# Mutations in a minibinder against the phosphatase KdsC

An arginine projecting from a target helix, beside an exposed strand, was the most distinctive residue of this binding site. The target was KdsC, the 3-deoxy-D-manno-octulosonate 8-phosphate phosphatase from Pseudomonadota, and the binder was a 64-residue helical miniprotein. All structures and binding outcomes here were computed, and none was measured.

Target sequence: MSDDTVLAAARGIRLMGFDVDGVMTDGTIWFGPDGDMMKGFNTLDGHGLKMLAGAGIEVIIISGRSSAAVRHRAQNLGITTTLLGVEDKREAMREIAAGRGIDMAQCGYMGDDIVDLPVLRACGFSAAPANAHFFVRQHVAWVGEADGGRGAVREVCEYLLDARGALDAMLQDCLR

Starting binder: MSSDFTPRERLIFAASWYLRHASAALEAGDPERALELLRNVDEITDDLPDYREAGRVLARRARQ

The two are predicted to dock like this:
């Protein structure tokens, strides 16, 4: 897609979904002594997600893995449609879009691995971090310069805000 | 549009999603899958008692 076409798709997004592992995290999973999985989340990403929601773009999580760490992070961020243990992310996104009364062209998704390609290709806006699988990077509209868990989510949030003309005002408000 | 949905309505969507897919997993003979999905129902239904009870009913069926 051309740069202008990518911007137009980004401007039209009303709902943005995120994978967790390799997107909101660097893909590392830390096991505790009780078998609990721990995940490292990025604070700049967290604030970016809150800015995006504050601009009226619904933030959701769709993840193939289920973990308490993800549920806790989603609750911490106020992300209330969080679907974990999902086997068919494309169908899950279609169900969410239908429930919201919006088209898939108005949905976006950020993923990093080839299992994400069906949902990435079905959405009007598709994104991947810089360290996503090479085949995913070749088939998404937008590829970040930052890695998953290292600011890629923040970067796409700011891209979406900028496409809507909202980023500069938000940044200027922070200088007061 | 999506900004018109409250956090409660978005939680109800998620709870309903888990219940439908857990029920489908039971019908397909996969109780482990159903129980995995149903663990999420208890985590999000503190203020949705009907949804929580539906999840517990399905979990009891899955364990039989």
């Amino acid at each position: 897609m051309s740069d202008d076409t990518v911007l137009a798709a980004a401007r039209g997004i009303r709902l943005m979904g995120f994978d967790v592992d390799g997107v909101m995290t660097d893909g590392t999973i830390w096991f505790g002594p009780d078998g609990d999985m721990m995940k490292g989340f990025n604070t700049l990403d967290g604030h970016g997600l809150k800015m995006l929601a504050g601009a009226g773009i619904e933030v959701i999580i769709i993840s193939g893995r289920s973990s308490a760490a993800v549920r806790h992070r989603a609750q911490n961020l106020g992300i209330t449609t969080t679907l974990l243990g999902v086997e068919d992310k494309r169908e899950a996104m279609r169900e969410i879009a239908a429930g919201r009364g919006i088209d898939m062209a108005q949905c976006g998704y950020m993923g990093d691995d080839i299992v994400d390609l069906p949902v990435l290709r079905a959405c009007g806006f598709s994104a991947a971090p810089a360290n996503a699988h090479f085949f995913v990077r070749q088939h998404v509209a937008w590829v970040g310069e930052a890695d998953g868990g290292r600011g890629a989510v923040r970067e796409v949030c700011e891209y979406l805000l900028d496409a809507r003309g909202a980023l500069d005002a938000m940044l200027q408000d922070c200088l007061r | 549009m999506s900004s018109d949905f409250t956090p409660r309505e978005r939680l109800i969507f998620a709870a309903s999603w888990y219940l439908r897919h857990a029920s489908a997993a039971l019908e397909a003979g996969d109780p482990e899958r159903a129980l995995e999905l149903l663990r999420n129902v208890d985590e999000i239904t503190d203020d949705l008692p009907d949804y929580r009870e539906a999840g517990r009913v399905l979990a009891r069926r899955a364990r039989q």

Each trial mutated the baseline, meaning the best binder so far.

## Trial 1: A14D

Ala14, in binder helix 1, only grazed target Thr80, Thr81, Thr82 and Leu83. Binding-wise, the A14D variant was predicted to be improved, and it became the baseline. Asp14 hydrogen-bonded to target Thr81 and packed against it and Leu83. Binder Tyr18 gained a hydrogen bond to target Arg71, while binder Arg10 lost its backbone bond to target Thr81. The carboxylate probably reached a polar partner that alanine could not use.

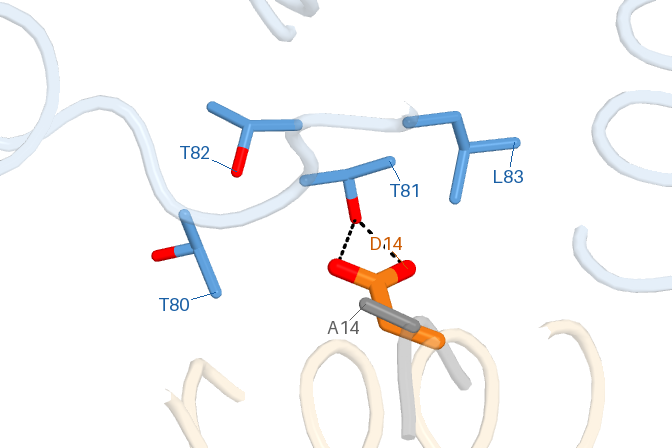
A14D beside target Thr80, Thr81, Thr82 and Leu83, with the old side chain gray, the new one orange and target residues blue. Each close-up shows one of several predicted models, with close polar atoms joined by dashes; a bond that most other predictions lack is treated as absent in the text.

## Trial 2: F5W and N40V

Phe5, in the binder's opening loop, rested on target Gly99 and Arg100, while Asn40 in binder helix 2 hydrogen-bonded to target Arg71. The mutations rendered the modelled binder far less sticky than the baseline. Trp5 kept the same partners, but Val40 hardly reached target Arg71. Valine's inability to replace the amide's hydrogen bond may have mattered, although the bulkier Trp5 could have contributed.

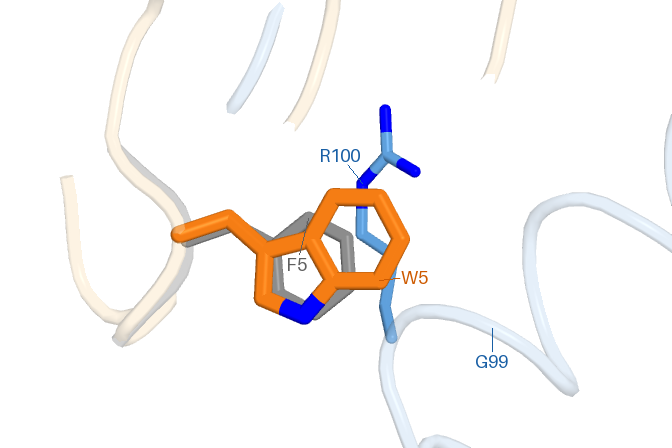
F5W with target Gly99 and Arg100.

## Trial 3: R10K and Y18D

In binder helix 1, Arg10 formed a salt bridge with target Glu58. Binder Tyr18 lay against target Leu83 and hydrogen-bonded to Arg71 and the backbone of Thr82 and Leu84. The predicted interface was far worse than the baseline's, and the variant could not be placed reliably. Aspartate was probably too short to replace tyrosine along the strand, but its effect was not isolated.

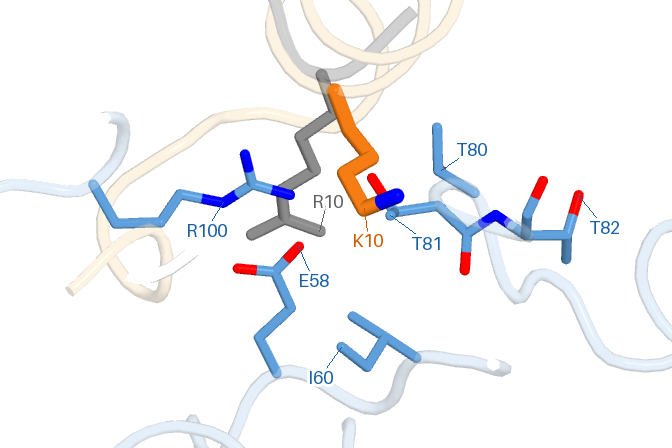
R10K, laid onto the earlier design's pose, with target Glu58, Ile60, Thr80, Thr81, Thr82 and Arg100.

## Trial 4: M1N and E36Q

The binder's terminal Met1 brushed target Arg14, and Glu36 in binder helix 2 leaned on target Ser66. Predicted binding was about unchanged, and the baseline stayed. Asn1 lightly touched target Arg14 and Arg100, while Gln36 had no lasting partner. Neither original contact seemed to contribute much in this baseline.

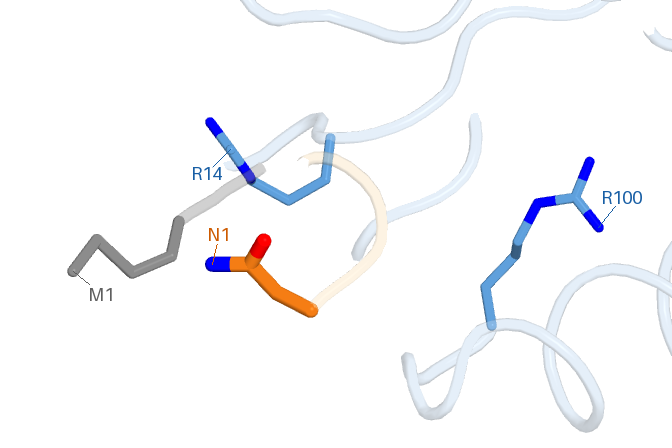
M1N, with the old binder laid onto the new pose, near target Arg14 and Arg100.

## Trial 5: L11A and Y18Q

Leu11 in binder helix 1 sat against target Thr80, and binder Tyr18 linked the target strand to Arg71. These mutations left the binder far less sticky in the prediction, with no dependable placement. Losing both the leucine's bulk and the aromatic ring probably undermined packing, though their shares could not be separated.

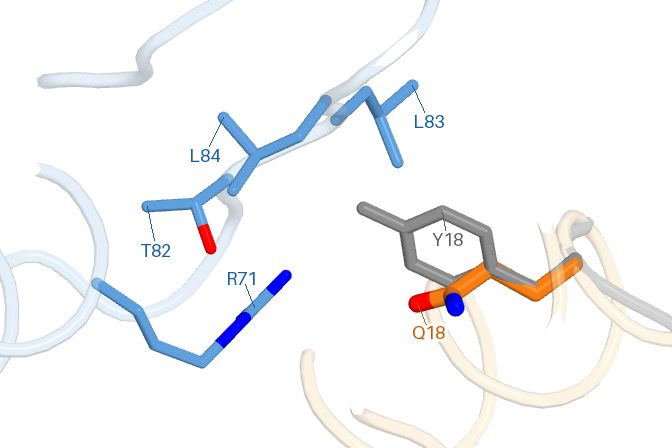
Y18Q, laid onto the earlier design's pose, with target Arg71, Thr82, Leu83 and Leu84.

## Trial 6: M1Q and L37S

Binder Met1 made glancing contact with target Arg14, as did Leu37 in binder helix 2 with target Leu84 and Gly85. The computed interface was much poorer than the baseline's. Gln1 grazed target Arg100, Ser37 held no steady contact, and binder His21 lost its hydrogen bond to target Glu95. The faint original contacts hardly explained so large a drop; Leu37 may have supported the binder's own fold.

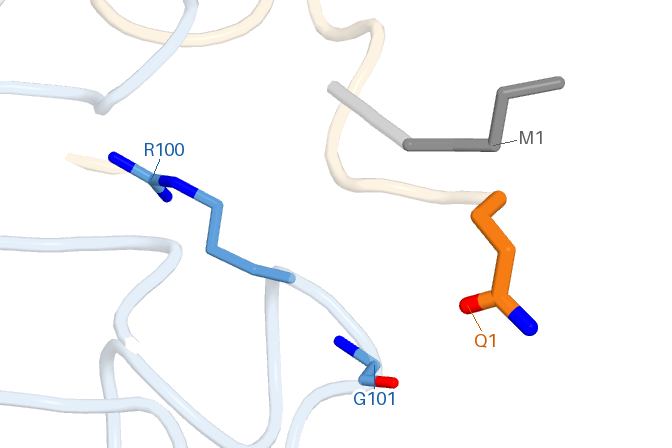
M1Q, with the old binder laid onto the new pose, near target Arg100 and Gly101.

## Trial 7: N40G

Binder Asn40 both packed against target Arg71 and hydrogen-bonded to it. Binding-wise, N40G was predicted to be severely impaired, and no trustworthy pose emerged. Glycine removed the amide and may also have loosened helix 2. A need for that amide would fit the earlier valine variant too.

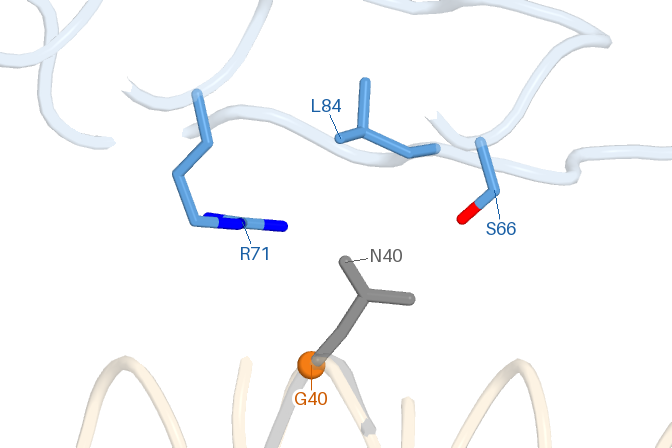
N40G, laid onto the earlier design's pose, with target Ser66, Arg71 and Leu84.

## Trial 8: F5L

The ring of binder Phe5 lay over target Gly99 and Arg100. F5L rendered the modelled binder stickier and joined A14D in the baseline. Leu5 retained only the packing with target Arg100, so the contacts did not explain the gain. A smaller nonpolar side chain may simply have fitted the loop more easily.

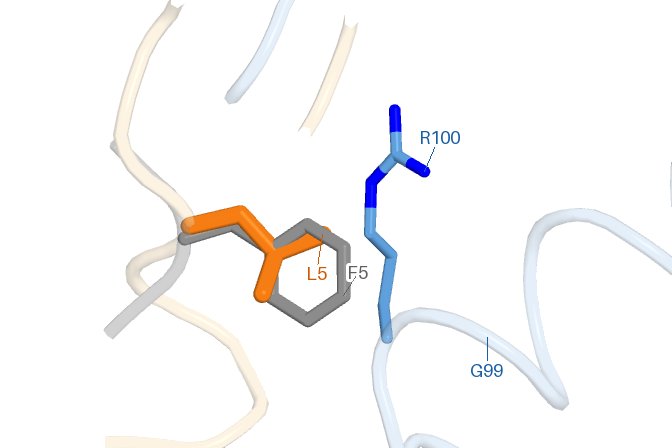
F5L with target Gly99 and Arg100.

## Trial 9: W17R

Trp17 in binder helix 1 covered target Leu83, Val86, Ala92 and Glu95, and hydrogen-bonded to that glutamate. The interface was predicted to be far worse than the baseline's, and the binder's position became uncertain. Although arginine could in principle pair with target Glu95, it probably could not replace a broad ring on this largely hydrophobic patch.

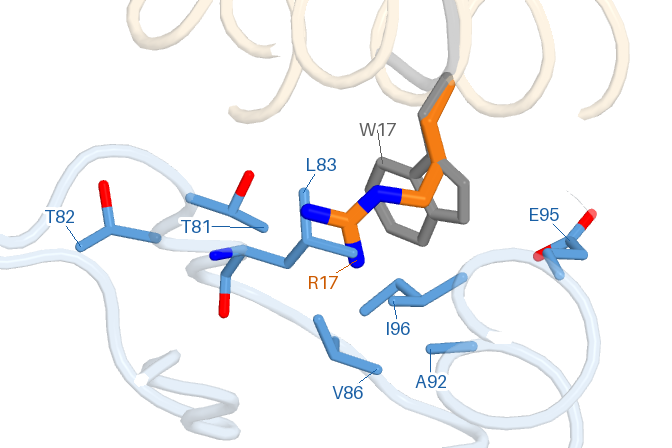
W17R, laid onto the earlier design's pose, with target residues including Leu83, Val86, Ala92, Glu95 and Ile96.

## Trial 10: S2Q

Ser2, in the binder's opening loop, skimmed target Arg100 and Gly101. Computed binding was essentially unchanged, and S2Q was not carried forward. Gln2 made no persistent contact, suggesting that this position contributed little.

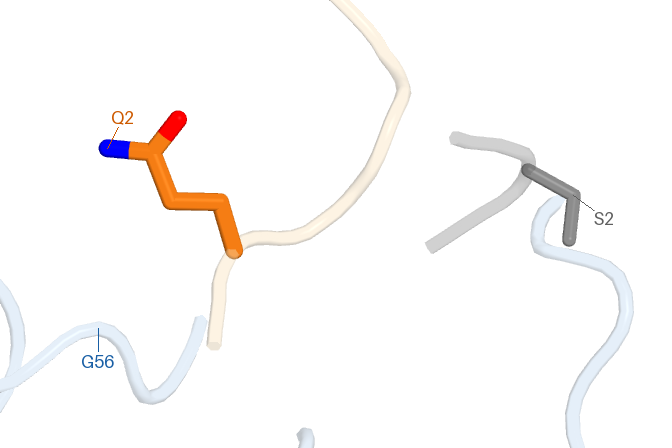
S2Q, with the old binder laid onto the new pose, near target Gly56.

## Trial 11: H21Y and R33K

His21 in binder helix 1 hydrogen-bonded to target Glu95. Arg33 in binder helix 2 formed a salt bridge with target Glu87 and a hydrogen bond to the Gly85 backbone. Together the mutations made the binder stickier in the prediction, and both entered the baseline.

Tyr21 kept the bond to target Glu95 and added packing there, which binder Trp17 gave up. Lys33 preserved the arginine's interactions. Binder Glu36 now hydrogen-bonded to target Ser66, and binder Leu37 settled against target Gly85. Closer seating of helix 2 may have helped, but neither mutation could be credited alone.

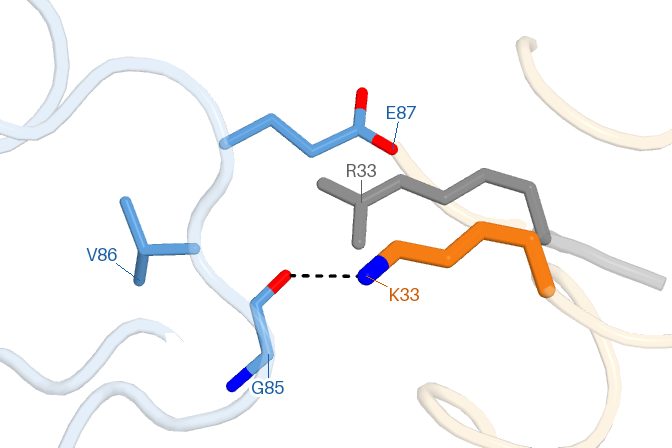
R33K with target Gly85, Val86 and Glu87.

## Trial 12: R20E and E36K

Arg20 in binder helix 1 formed a salt bridge with target Glu95, while binder Glu36 bonded to target Ser66. The modelled interface was worse than the new baseline's. Neither replacement held a target contact, and binder Lys33 and Leu37 lost their interactions with target Gly85. Either charge reversal could have been responsible, since each removed a polar pairing.

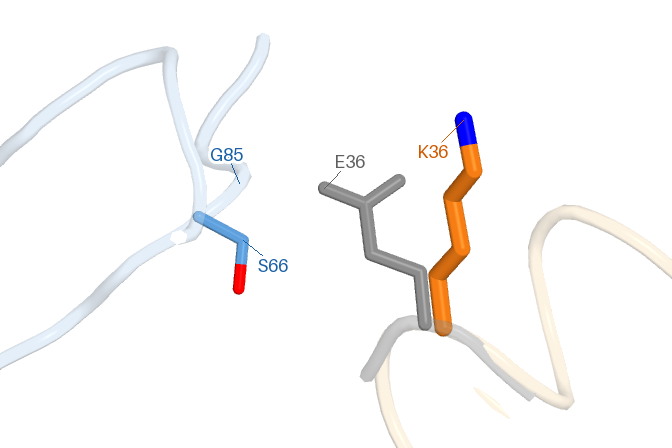
E36K with target Ser66 and Gly85.

## Trial 13: R10K and K33M

Binder Arg10 and Lys33 paired with target Glu58 and Glu87, respectively. Binding-wise, the variant was predicted to be greatly impaired. Lys10 kept its salt bridge and packing, whereas Met33 merely brushed target Gly85. This pointed to the lost charge and backbone hydrogen bond at position 33, without clearing R10K.

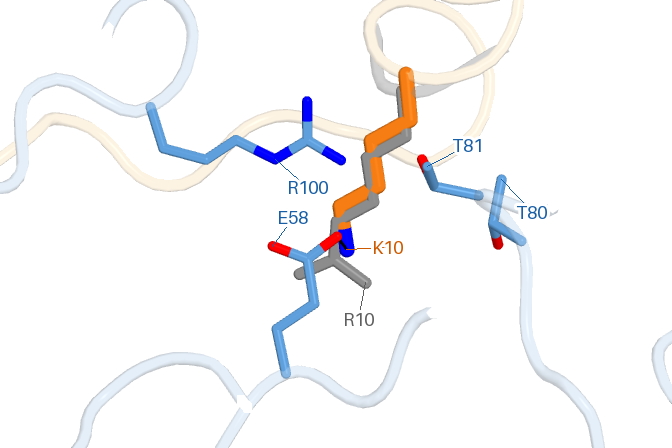
R10K with target Glu58, Thr80, Thr81 and Arg100.

## Trial 14: E36G

Binder Glu36 packed against target Ser66 and hydrogen-bonded to it. E36G rendered the modelled binder much less sticky. Gly36 had no stable contact, and binder Lys33 and Leu37 again lost their hold on target Gly85. The glutamate probably helped seat helix 2, which glycine may also have destabilized. Glutamine had been tolerated here earlier, but that baseline lacked the Ser66 hydrogen bond.

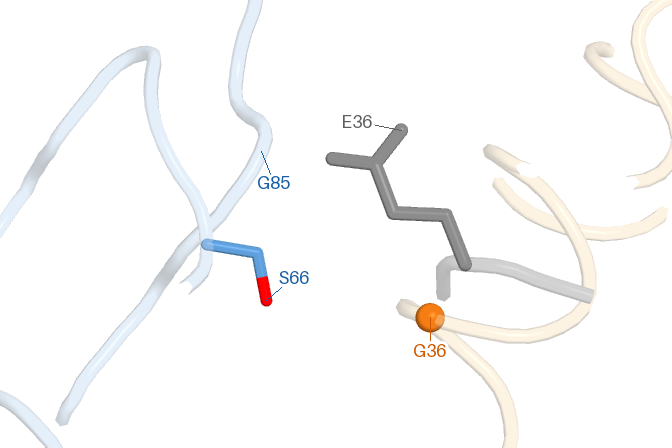
E36G with target Ser66 and Gly85.

## Trial 15: I44D

Ile44 in binder helix 2 rested against target Arg71. The predicted interface for I44D fell far below the baseline's. Asp44 found no steady partner despite its complementary charge, and target Arg71 lost its hydrogen bond with binder Tyr18 and its packing with binder Asn40. The isoleucine's nonpolar bulk probably held the arginine in place for those residues.

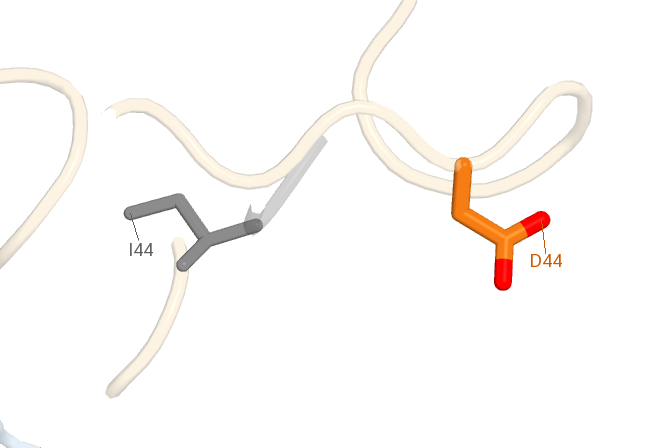
I44D, with the old binder laid onto the new pose and no target residue close enough to be drawn.

## Trial 16: E36L

The carboxylate of binder Glu36 engaged target Ser66. Predicted binding of the E36L variant was impaired. Leu36 only grazed that serine, and the same contacts with target Gly85 disappeared. Leucine favors helices more than glycine does, perhaps explaining the smaller drop, but its side chain could not supply the hydrogen bond.

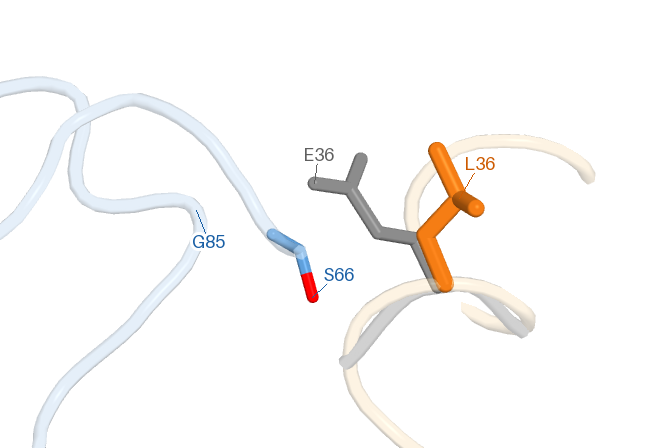
E36L with target Ser66 and Gly85.

## Trial 17: I44V

Binder Ile44 lay alongside target Arg71, and I44V shortened it by one carbon. This left the binder less sticky in the prediction. Val44 scarcely reached the arginine, suggesting that the position needed length as well as nonpolar character.

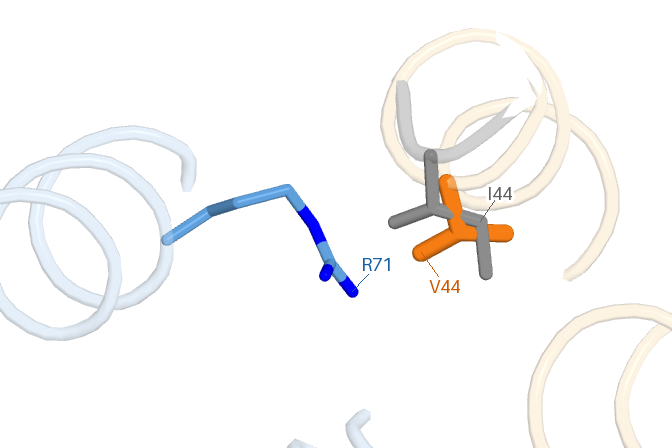
I44V with target Arg71.

## Trial 18: R10Q and W17Y

Binder Arg10 contacted target Glu58 and Thr80, while binder Trp17 covered target Leu83 and Val86 and bonded to Glu95. The computed interface was far worse than the baseline's, with no reliable arrangement of the complex. Glutamine lacked the charge for a salt bridge and tyrosine offered a smaller ring; either or both may have caused the drop.

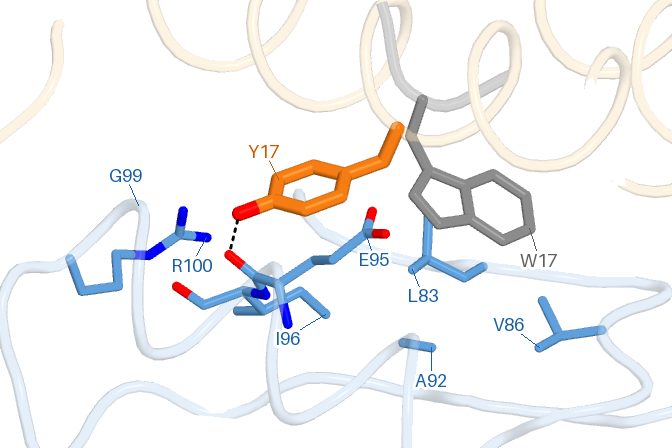
W17Y with target Leu83, Val86, Ala92, Glu95, Ile96, Gly99 and Arg100.

## Trial 19: L11R and Y21N

Binder Leu11 touched target Thr80, and binder Tyr21 packed against and hydrogen-bonded to target Glu95. Binding-wise, the variant was predicted to be heavily impaired, and its pose remained unresolved. Arginine may have fitted poorly at a packing position, or asparagine may have fallen short of the glutamate.

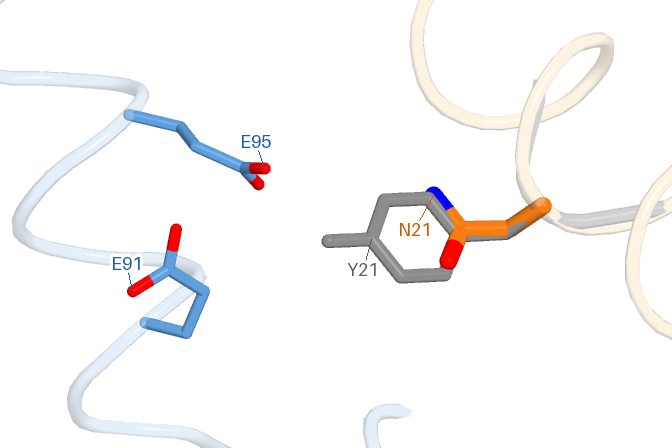
Y21N, laid onto the earlier design's pose, with target Glu91 and Glu95.

## The resulting design: F5L, A14D, H21Y and R33K

The best design was the baseline established in trial 11. It was predicted to bind far better than the starting binder, and its interface was modelled with confidence.

Final binder: MSSDLTPRERLIFDASWYLRYASAALEAGDPEKALELLRNVDEITDDLPDYREAGRVLARRARQ

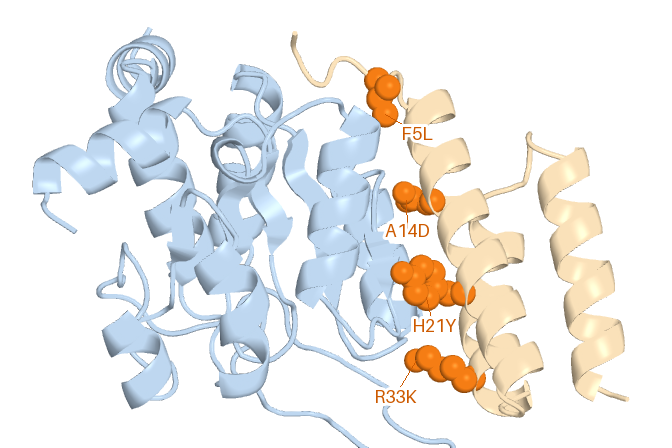
The whole final complex, with the target pale blue, the binder pale orange and side chains that differ from the start as orange spheres.

## What this target wants from a binder

On binder helix 1, the predictions favored an aspartate at position 14 to bond with target Thr81 and the Thr82 backbone, a tryptophan at 17 over target Leu83 and Val86, and a tyrosine at 18 joining the strand to target Arg71. Binder Phe13, Arg20 and Tyr21 gathered around target Glu95, while binder Arg10 paired with target Glu58 and binder Leu11 met target Thr80. Positions 10, 11, 18, 20 and 21 were changed only in double mutants, and 13 never, so their individual roles were less certain.

On binder helix 2, the predictions favored an asparagine at 40 and an isoleucine at 44, giving target Arg71 both a hydrogen bond and nonpolar support, and a glutamate at 36 for target Ser66. Double mutants also supported a positive charge at 33, facing target Glu87, and a leucine at 37. In the binder's opening loop, leucine was preferred to phenylalanine at 5, while the tip seemed to matter little.

The predictions disfavored glycine at the helix 2 contacts, shrinking the aromatic side chains of helix 1, and removing established polar pairings. They also disfavored trading packing at 17 or 44 for a charge, even with an opposite charge nearby on the target.